# Editing a nanobody against a Caulobacteraceae nuclease

The target is a nuclease from Caulobacteraceae, possibly a single domain of it.

Target sequence: MVGALALMSFAGAAHAQSVCQGSAPSVGVEIHGPVLQVLDSERLCVALGATPDQWVEVRLAPEPLQKTSAYPANRGSLMAVAFAQNITCKIVGAEGGLPVATCKVDDQSVRALTRQPAAYTAGQAWR

Starting nanobody, numbered sequentially along the chain: QVQLQESGGGLVQAGGSLRLSCTYSGQTSGVFAVGWFRQAPGKERETVATILLIVGAAQYADAVKGRFTISRDNAKDTVYLEMNSLKPEDTAVYYCASRRRTGPPKSEVNWGQGTQVTVSS

Computed backbone of the complex, before any changes:
Amino acid sequence: MVGALALMSFAGAAHAQSVCQGSAPSVGVEIHGPVLQVLDSERLCVALGATPDQWVEVRLAPEPLQKTSAYPANRGSLMAVAFAQNITCKIVGAEGGLPVATCKVDDQSVRALTRQPAAYTAGQAWR
Amino acid sequence: QVQLQESGGGLVQAGGSLRLSCTYSGQTSGVFAVGWFRQAPGKERETVATILLIVGAAQYADAVKGRFTISRDNAKDTVYLEMNSLKPEDTAVYYCASRRRTGPPKSEVNWGQGTQVTVSS
Repeated sequence: MVGALALMSFAGAAHAQSVCQGSAPSVGVEIHGPVLQVLDSERLCVALGATPDQWVEVRLAPEPLQKTSAYPANRGSLMAVAFAQNITCKIVGAEGGLPVATCKVDDQSVRALTRQPAAYTAGQAWR
Repeated sequence: QVQLQESGGGLVQAGGSLRLSCTYSGQTSGVFAVGWFRQAPGKERETVATILLIVGAAQYADAVKGRFTISRDNAKDTVYLEMNSLKPEDTAVYYCASRRRTGPPKSEVNWGQGTQVTVSS
């Protein structure tokens, strides 16, 4: 995949394309691996193996309530929580062709962590 | 265990440049991310930049965006931090750390000993 080249070339604002080329896992499957890309406030690219056809894009499952927290979800918040982390996601559904997952970093919910200040989250992620 | 060694620190005038190196060794199979961090006296350690070794994607702290560049050389198990347009507030001990996958979902973090960067006005 040429995604790494595009990311390295500093091609301006068009960095939102997914580097993931893998097939969606079935509902009920749990996947693990490093987060290679955060595409927006909800979507992650998770590497299950060494090649792009083993990199799976997931959409984070909606969090009921608490959406009015002091730290609303956005791409920056998800970057602080998940980028370059080893993540665990359980596939709970599918929407628009993407698997929908509940995900954790170090046994803590990604959605819950994104409601914390970015500096606190970053400090916890490298412990 | 992964051992990390920083180098390239020193004294530099404001506006100057430095290049830090972080070489990691030991049980390096499974290392997938390296970060640069810094700690000034009396302050908490903060993230400066992180890089994902497989694809080279990087994230930077707002305070250093546009001035610092993290890069990797996977053949040498080395990550660099190029620091340009240095300011006195960049003065800190700079550390690198690695994250290595040890088993799903387990990973480990190992830290270097740090290198001093001092930016004089």

Every structure and binding effect described here is computed, not measured.

1. A58R+Q59Y is predicted to be very harmful. In the parent sequence, CDR2 residue Gln59 rests against the target's Met79 and Phe83, while Ala58 only grazes Phe83. The mutant cannot be placed reliably on the target. Two larger side chains may crowd this patch, though either edit could be responsible.

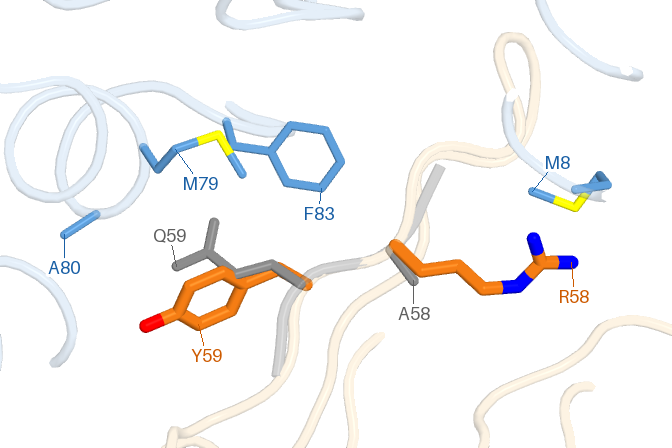
Q59Y+A58R overlaid on the parent pose near target Met79 and Phe83, with old side chains gray, new ones orange and target residues blue. Throughout, dashed lines are the polar contacts of just the one model drawn; the description keeps to bonds found in a majority of the models.

2. R99P+R101G strongly underperforms in silico. In CDR3, Arg99 hydrogen-bonds to the target's Gln85 and the backbone of Ala125, and lies against Gln85 and Trp126, whereas Arg101 makes only glancing contacts. No convincing complex emerges. Proline cannot donate those hydrogen bonds, and both proline and glycine could change the loop's shape.

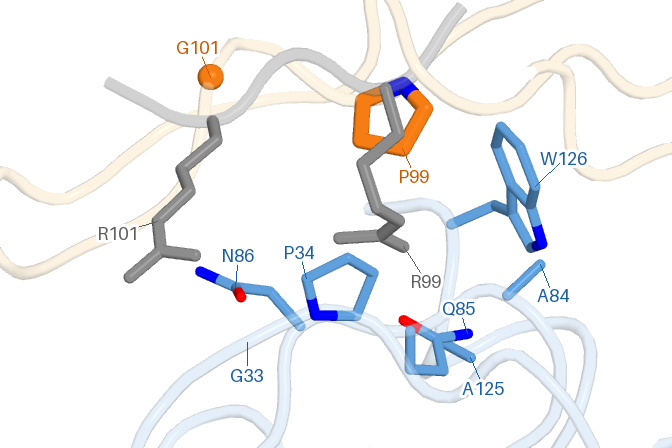
R99P+R101G overlaid on the parent pose, with target Gln85, Ala125 and Trp126.

3. With F32Y+V34G+P104F, predicted binding is sharply reduced. The nanobody's Phe32, in CDR1, sits against target Pro34, Ala84 and Gln85. Its Val34 just brushes target Trp126, and its Pro104 leans on target His32. The mutant has no dependable pose, so the effects of an added hydroxyl, a lost side chain and a bulkier CDR3 cannot be separated.

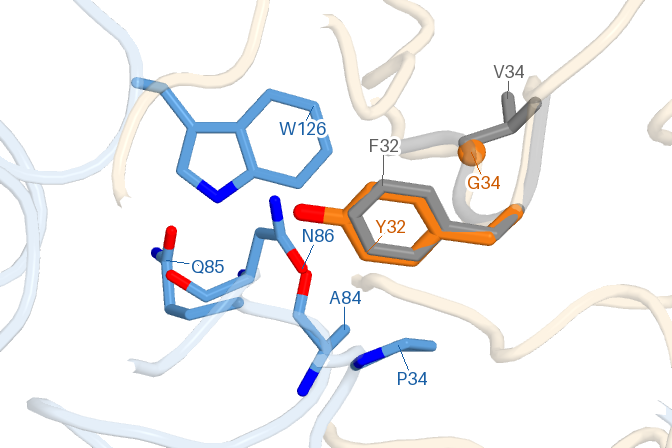
F32Y+V34G overlaid on the parent pose, with target Pro34, Ala84, Gln85 and Trp126.

4. A97L+V109I is predicted to be highly deleterious. Both CDR3 residues originally press against the target's Trp126, and with the replacements the binding pose becomes uncertain. The edits keep the nonpolar chemistry but add volume, which suggests that at least one of these positions has little room to spare.

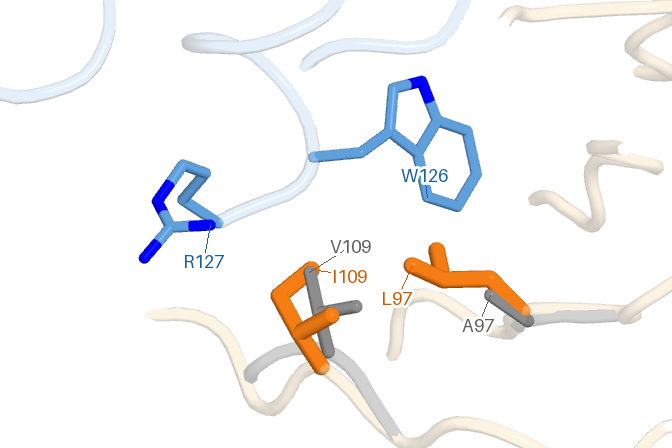
V109I+A97L overlaid on the parent pose, beside target Trp126 and Arg127.

5. The single edit V34L is predicted to be damaging. The nanobody's Val34 has only a faint contact with target Trp126, yet the leucine version yields no trustworthy pose. That contact does not explain the loss. Valine may help shape CDR1, a role that neither leucine nor the glycine of mutant 3 would necessarily fill.

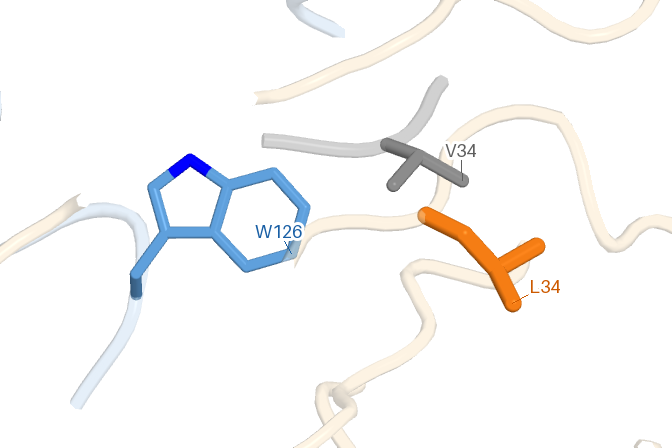
V34L and the target's Trp126.

6. Predicted binding is greatly reduced by V55Y+R99I+P105N. In the parent sequence, CDR2 residue Val55 touches the target's Trp55, and CDR3 residue Pro105 meets target His32 while its backbone hydrogen-bonds to Asn86. The mutant finds no clear placement. Losing Arg99's hydrogen bonds is a plausible cause, but the other two edits may contribute.

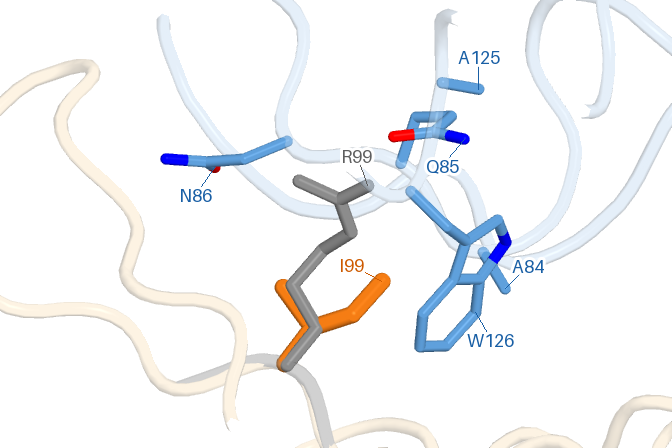
R99I overlaid on the parent pose, near target Gln85, Ala125 and Trp126.

7. I51T+A57I is predicted to be beneficial. The nanobody shifts, and CDR2 position 57 trades alanine's contact with target Phe83 for isoleucine's contacts with Val19 and Leu36. Thr51 skims Phe83, where Ile51 had no consistent partner. Nanobody Thr50 moves from Trp126 to Phe83, and Gln59 reaches target Gln37 and the Val38 backbone, while Phe32 and Pro104 lose contact with target Pro34 and His32, respectively. The longer nonpolar reach of Ile57 is a likely benefit, although it is not tested alone. This mutant becomes the parent sequence.

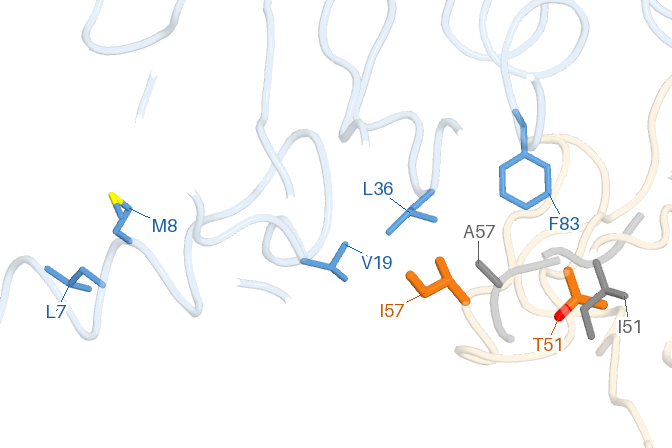
A57I+I51T with target Val19, Leu36 and Phe83.

8. L52F+R99F+V109M underperforms by a wide margin in silico. CDR2 residue Leu52 lies against the target's Leu36, Phe83 and Ala84, and Val109 now meets both Trp126 and Arg127. No reliable complex is modelled for the mutant. Larger side chains at 52 and 109 may not fit, and phenylalanine at 99 offers none of arginine's side-chain hydrogen bonds.

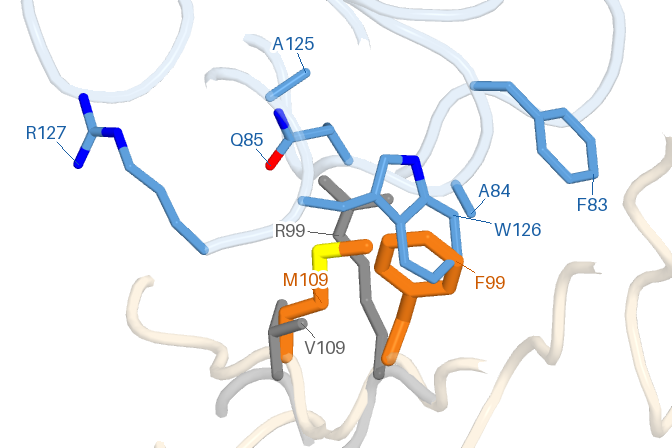
R99F+V109M overlaid on the parent pose, with target Gln85, Trp126 and Arg127.

9. L52V+V55R+P105K is predicted to be advantageous. The smaller Val52 keeps all three of leucine's partners. Arg55 reaches the target's Trp55, which Val55 no longer held steadily. Lys105 forms a salt bridge with target Glu30 and rests on His32, where proline merely grazed Asn86. As the pose shifts, nanobody Phe32 picks up target Pro34, Gln85 and Asn86, while Gln59 leaves Gln37 and Val38. The new charge pair and the regained packing could both help, and all three edits are carried forward.

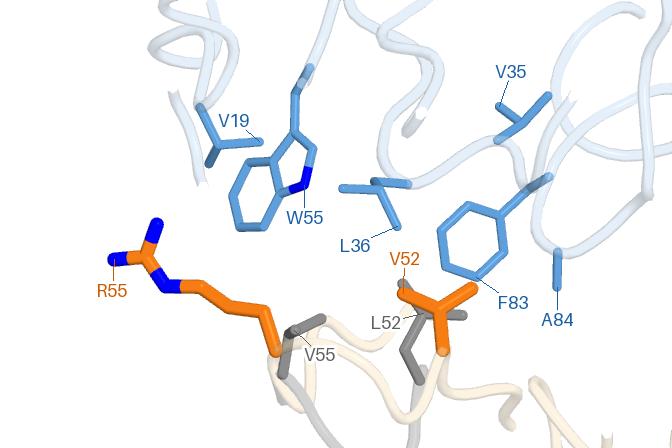
L52V+V55R among target Leu36, Trp55, Phe83 and Ala84.

10. R99K+R101H is predicted to be severely damaging. Lys99 retains the hydrogen bonds to target Gln85 and Ala125 and the contact with Trp126, but lacks arginine's bond to the Ala84 backbone and its packing against Gln85. His101 touches target Pro34 in place of Arg101's hydrogen bond to Asn86. Nanobody Phe32 also loses target Ala84, Gln85 and Asn86. Positive charge at 99 is evidently not enough here, perhaps because arginine's broad tip can bridge more acceptors, though the edit at 101 may matter as much.

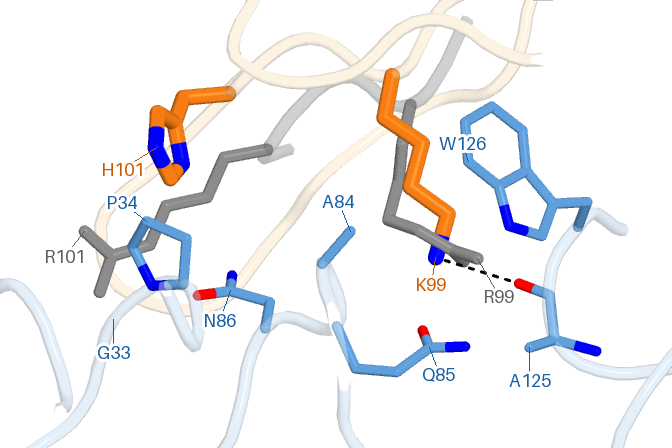
R99K+R101H near target Pro34, Ala84, Gln85, Asn86 and Ala125.

11. For F32Y+A33I+R55K, predicted binding is much reduced. In a shifted pose, Tyr32 keeps target Pro34 and gains Leu36 but gives up Ala84, Gln85 and Asn86. Ile33 adds target Trp126 to alanine's contact with Ala84, and Lys55 meets target Pro52 instead of Trp55. Nanobody Val52 comes away from Phe83 and Ala84. New contacts, including a hydrogen bond from Gln59 to target Arg75, apparently fail to make up for the looser hold around Ala84.

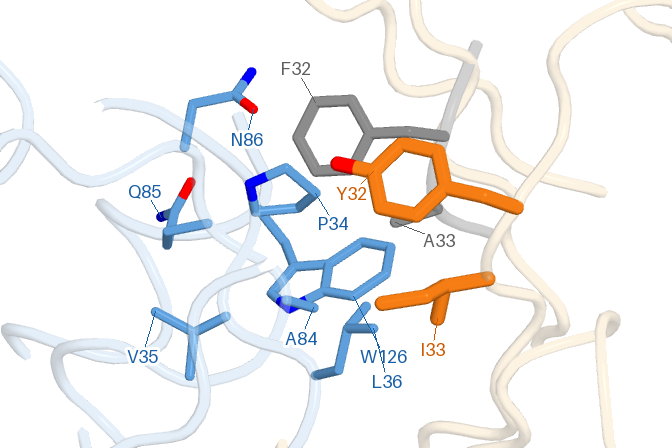
F32Y+A33I with target Pro34, Leu36, Ala84 and Trp126.

12. F32A+P104V is predicted to be strongly deleterious. Of the four target residues that Phe32 covers, alanine reaches only Ala84. Position 104 loses its backbone hydrogen bond to target Asn86, and the valine lands on Val81 in a different pose altogether. The ring, the proline's rigidity or both may be needed to hold the original orientation.

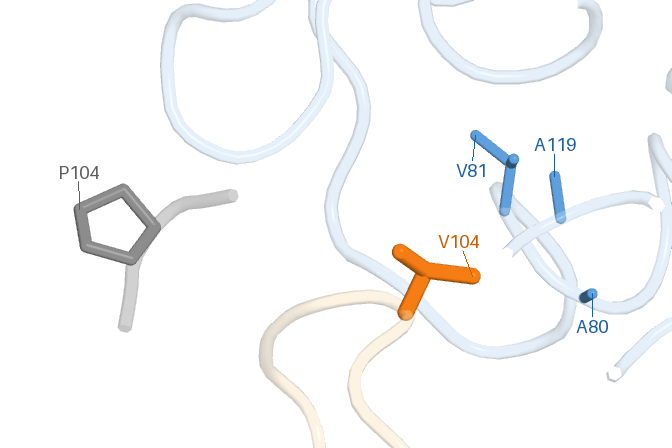
P104V near target Ala80, Val81 and Ala119, with the old binder overlaid on the new pose.

13. F32T+G103I falls far behind the parent sequence in silico. Threonine is much smaller than the ring that spans target Pro34, Ala84, Gln85 and Asn86. In CDR3, Gly103 hardly contacts Asn86, but a branched isoleucine could strain the loop. The mutant's placement is too uncertain to tell which matters.

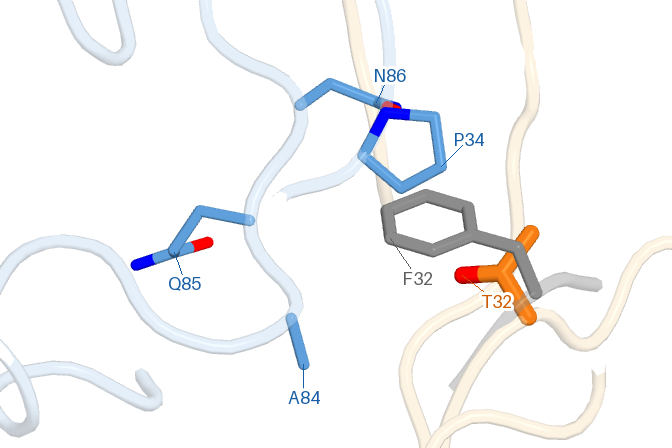
F32T with target Pro34, Ala84, Gln85 and Asn86.

14. R99L+R101L is predicted to be very harmful. Together the two arginines hydrogen-bond to target Ala84, Gln85, Asn86 and Ala125, and the leucine mutant has no credible pose. Leucine can mimic arginine's nonpolar stem but not its polar tip, which this stretch of amides and backbone carbonyls seems to need.

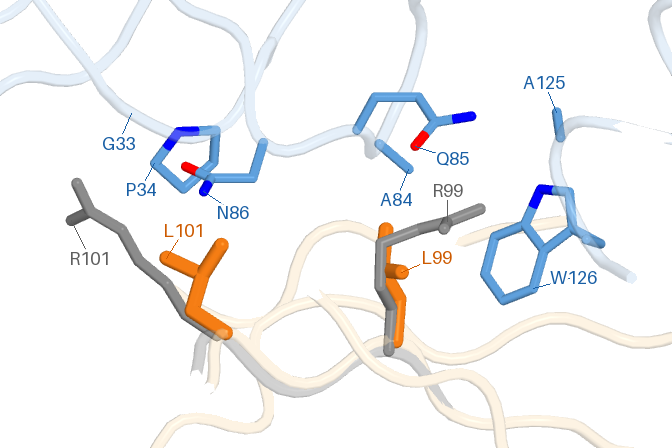
R99L+R101L overlaid on the parent pose, near target Ala84, Gln85, Asn86 and Ala125.

15. G35A+G103S is predicted to be helpful. In CDR1, Ala35 sets a methyl group against the target's Trp126, which glycine scarcely reached. Ser103 stays as marginal to target Asn86 as glycine was. The nanobody loses its Ala33 contact with Ala84 and a Thr50 contact with Trp126 that had returned. Filling a small gap beside the tryptophan is the more visible explanation, but serine could also steady CDR3. Both edits join the parent sequence.

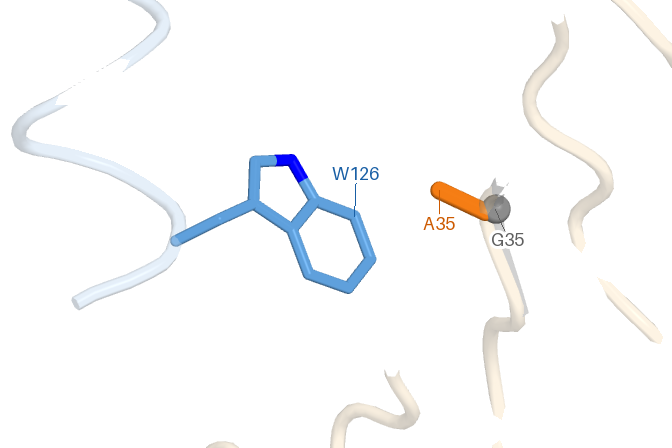
G35A and the target's Trp126.

16. R55I outperforms the parent sequence in silico. Isoleucine touches the same target residues as arginine, Val19 and Trp55, while nanobody Ile54 gains target Ala50 and Ala33 recovers Ala84. Since this edit stands alone, it suggests that the charge is dispensable and that a compact hydrophobic side chain suits these nonpolar partners better. The edit is kept.

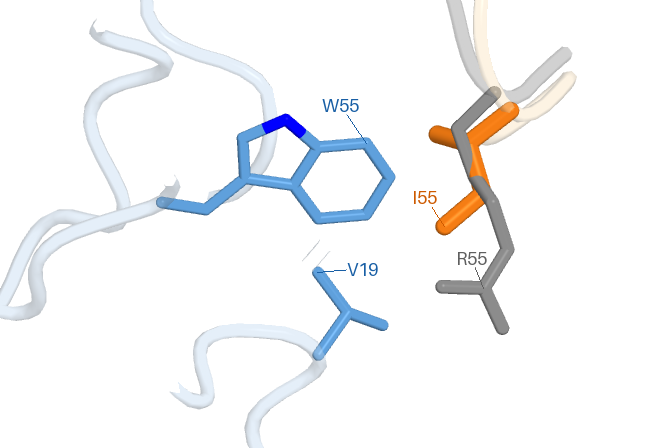
R55I beside target Val19 and Trp55.

Mutant 16 is the best design overall, with a confidently modelled interface and predicted binding far better than at the start. It carries G35A+I51T+L52V+V55I+A57I+G103S+P105K.

Final sequence: QVQLQESGGGLVQAGGSLRLSCTYSGQTSGVFAVAWFRQAPGKERETVATTVLIIGIAQYADAVKGRFTISRDNAKDTVYLEMNSLKPEDTAVYYCASRRRTSPKKSEVNWGQGTQVTVSS

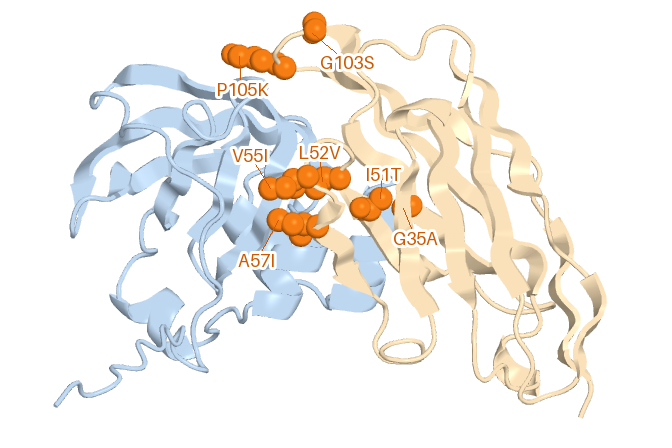
The whole final complex, with the target pale blue, the nanobody pale orange and side chains that differ from the start as orange spheres.

The predictions favor a hydrophobic CDR2, with Val52, Ile54, Ile55 and Ile57 covering the target's Val19, Leu36, Trp55 and Phe83, and Thr50 and Gln59 also meeting Phe83. Around target Trp126, they favor small residues at nanobody positions 35, 97 and 109, alongside the framework's Phe37 and Trp111. The target's Ala84, Gln85 and Asn86 appear to want a phenylalanine at nanobody position 32 and hydrogen bonds from Arg99, Arg101 and the Pro104 backbone. Lys105 supplies a partner for target Glu30.

The predictions argue against replacing the nanobody's Phe32, Arg99 or Arg101, enlarging its Val34, or adding bulk at 58 and 59 or at 97 and 109. Of these warnings, only V34L rests on a single edit. The others come from combinations, so they are less certain for any one position.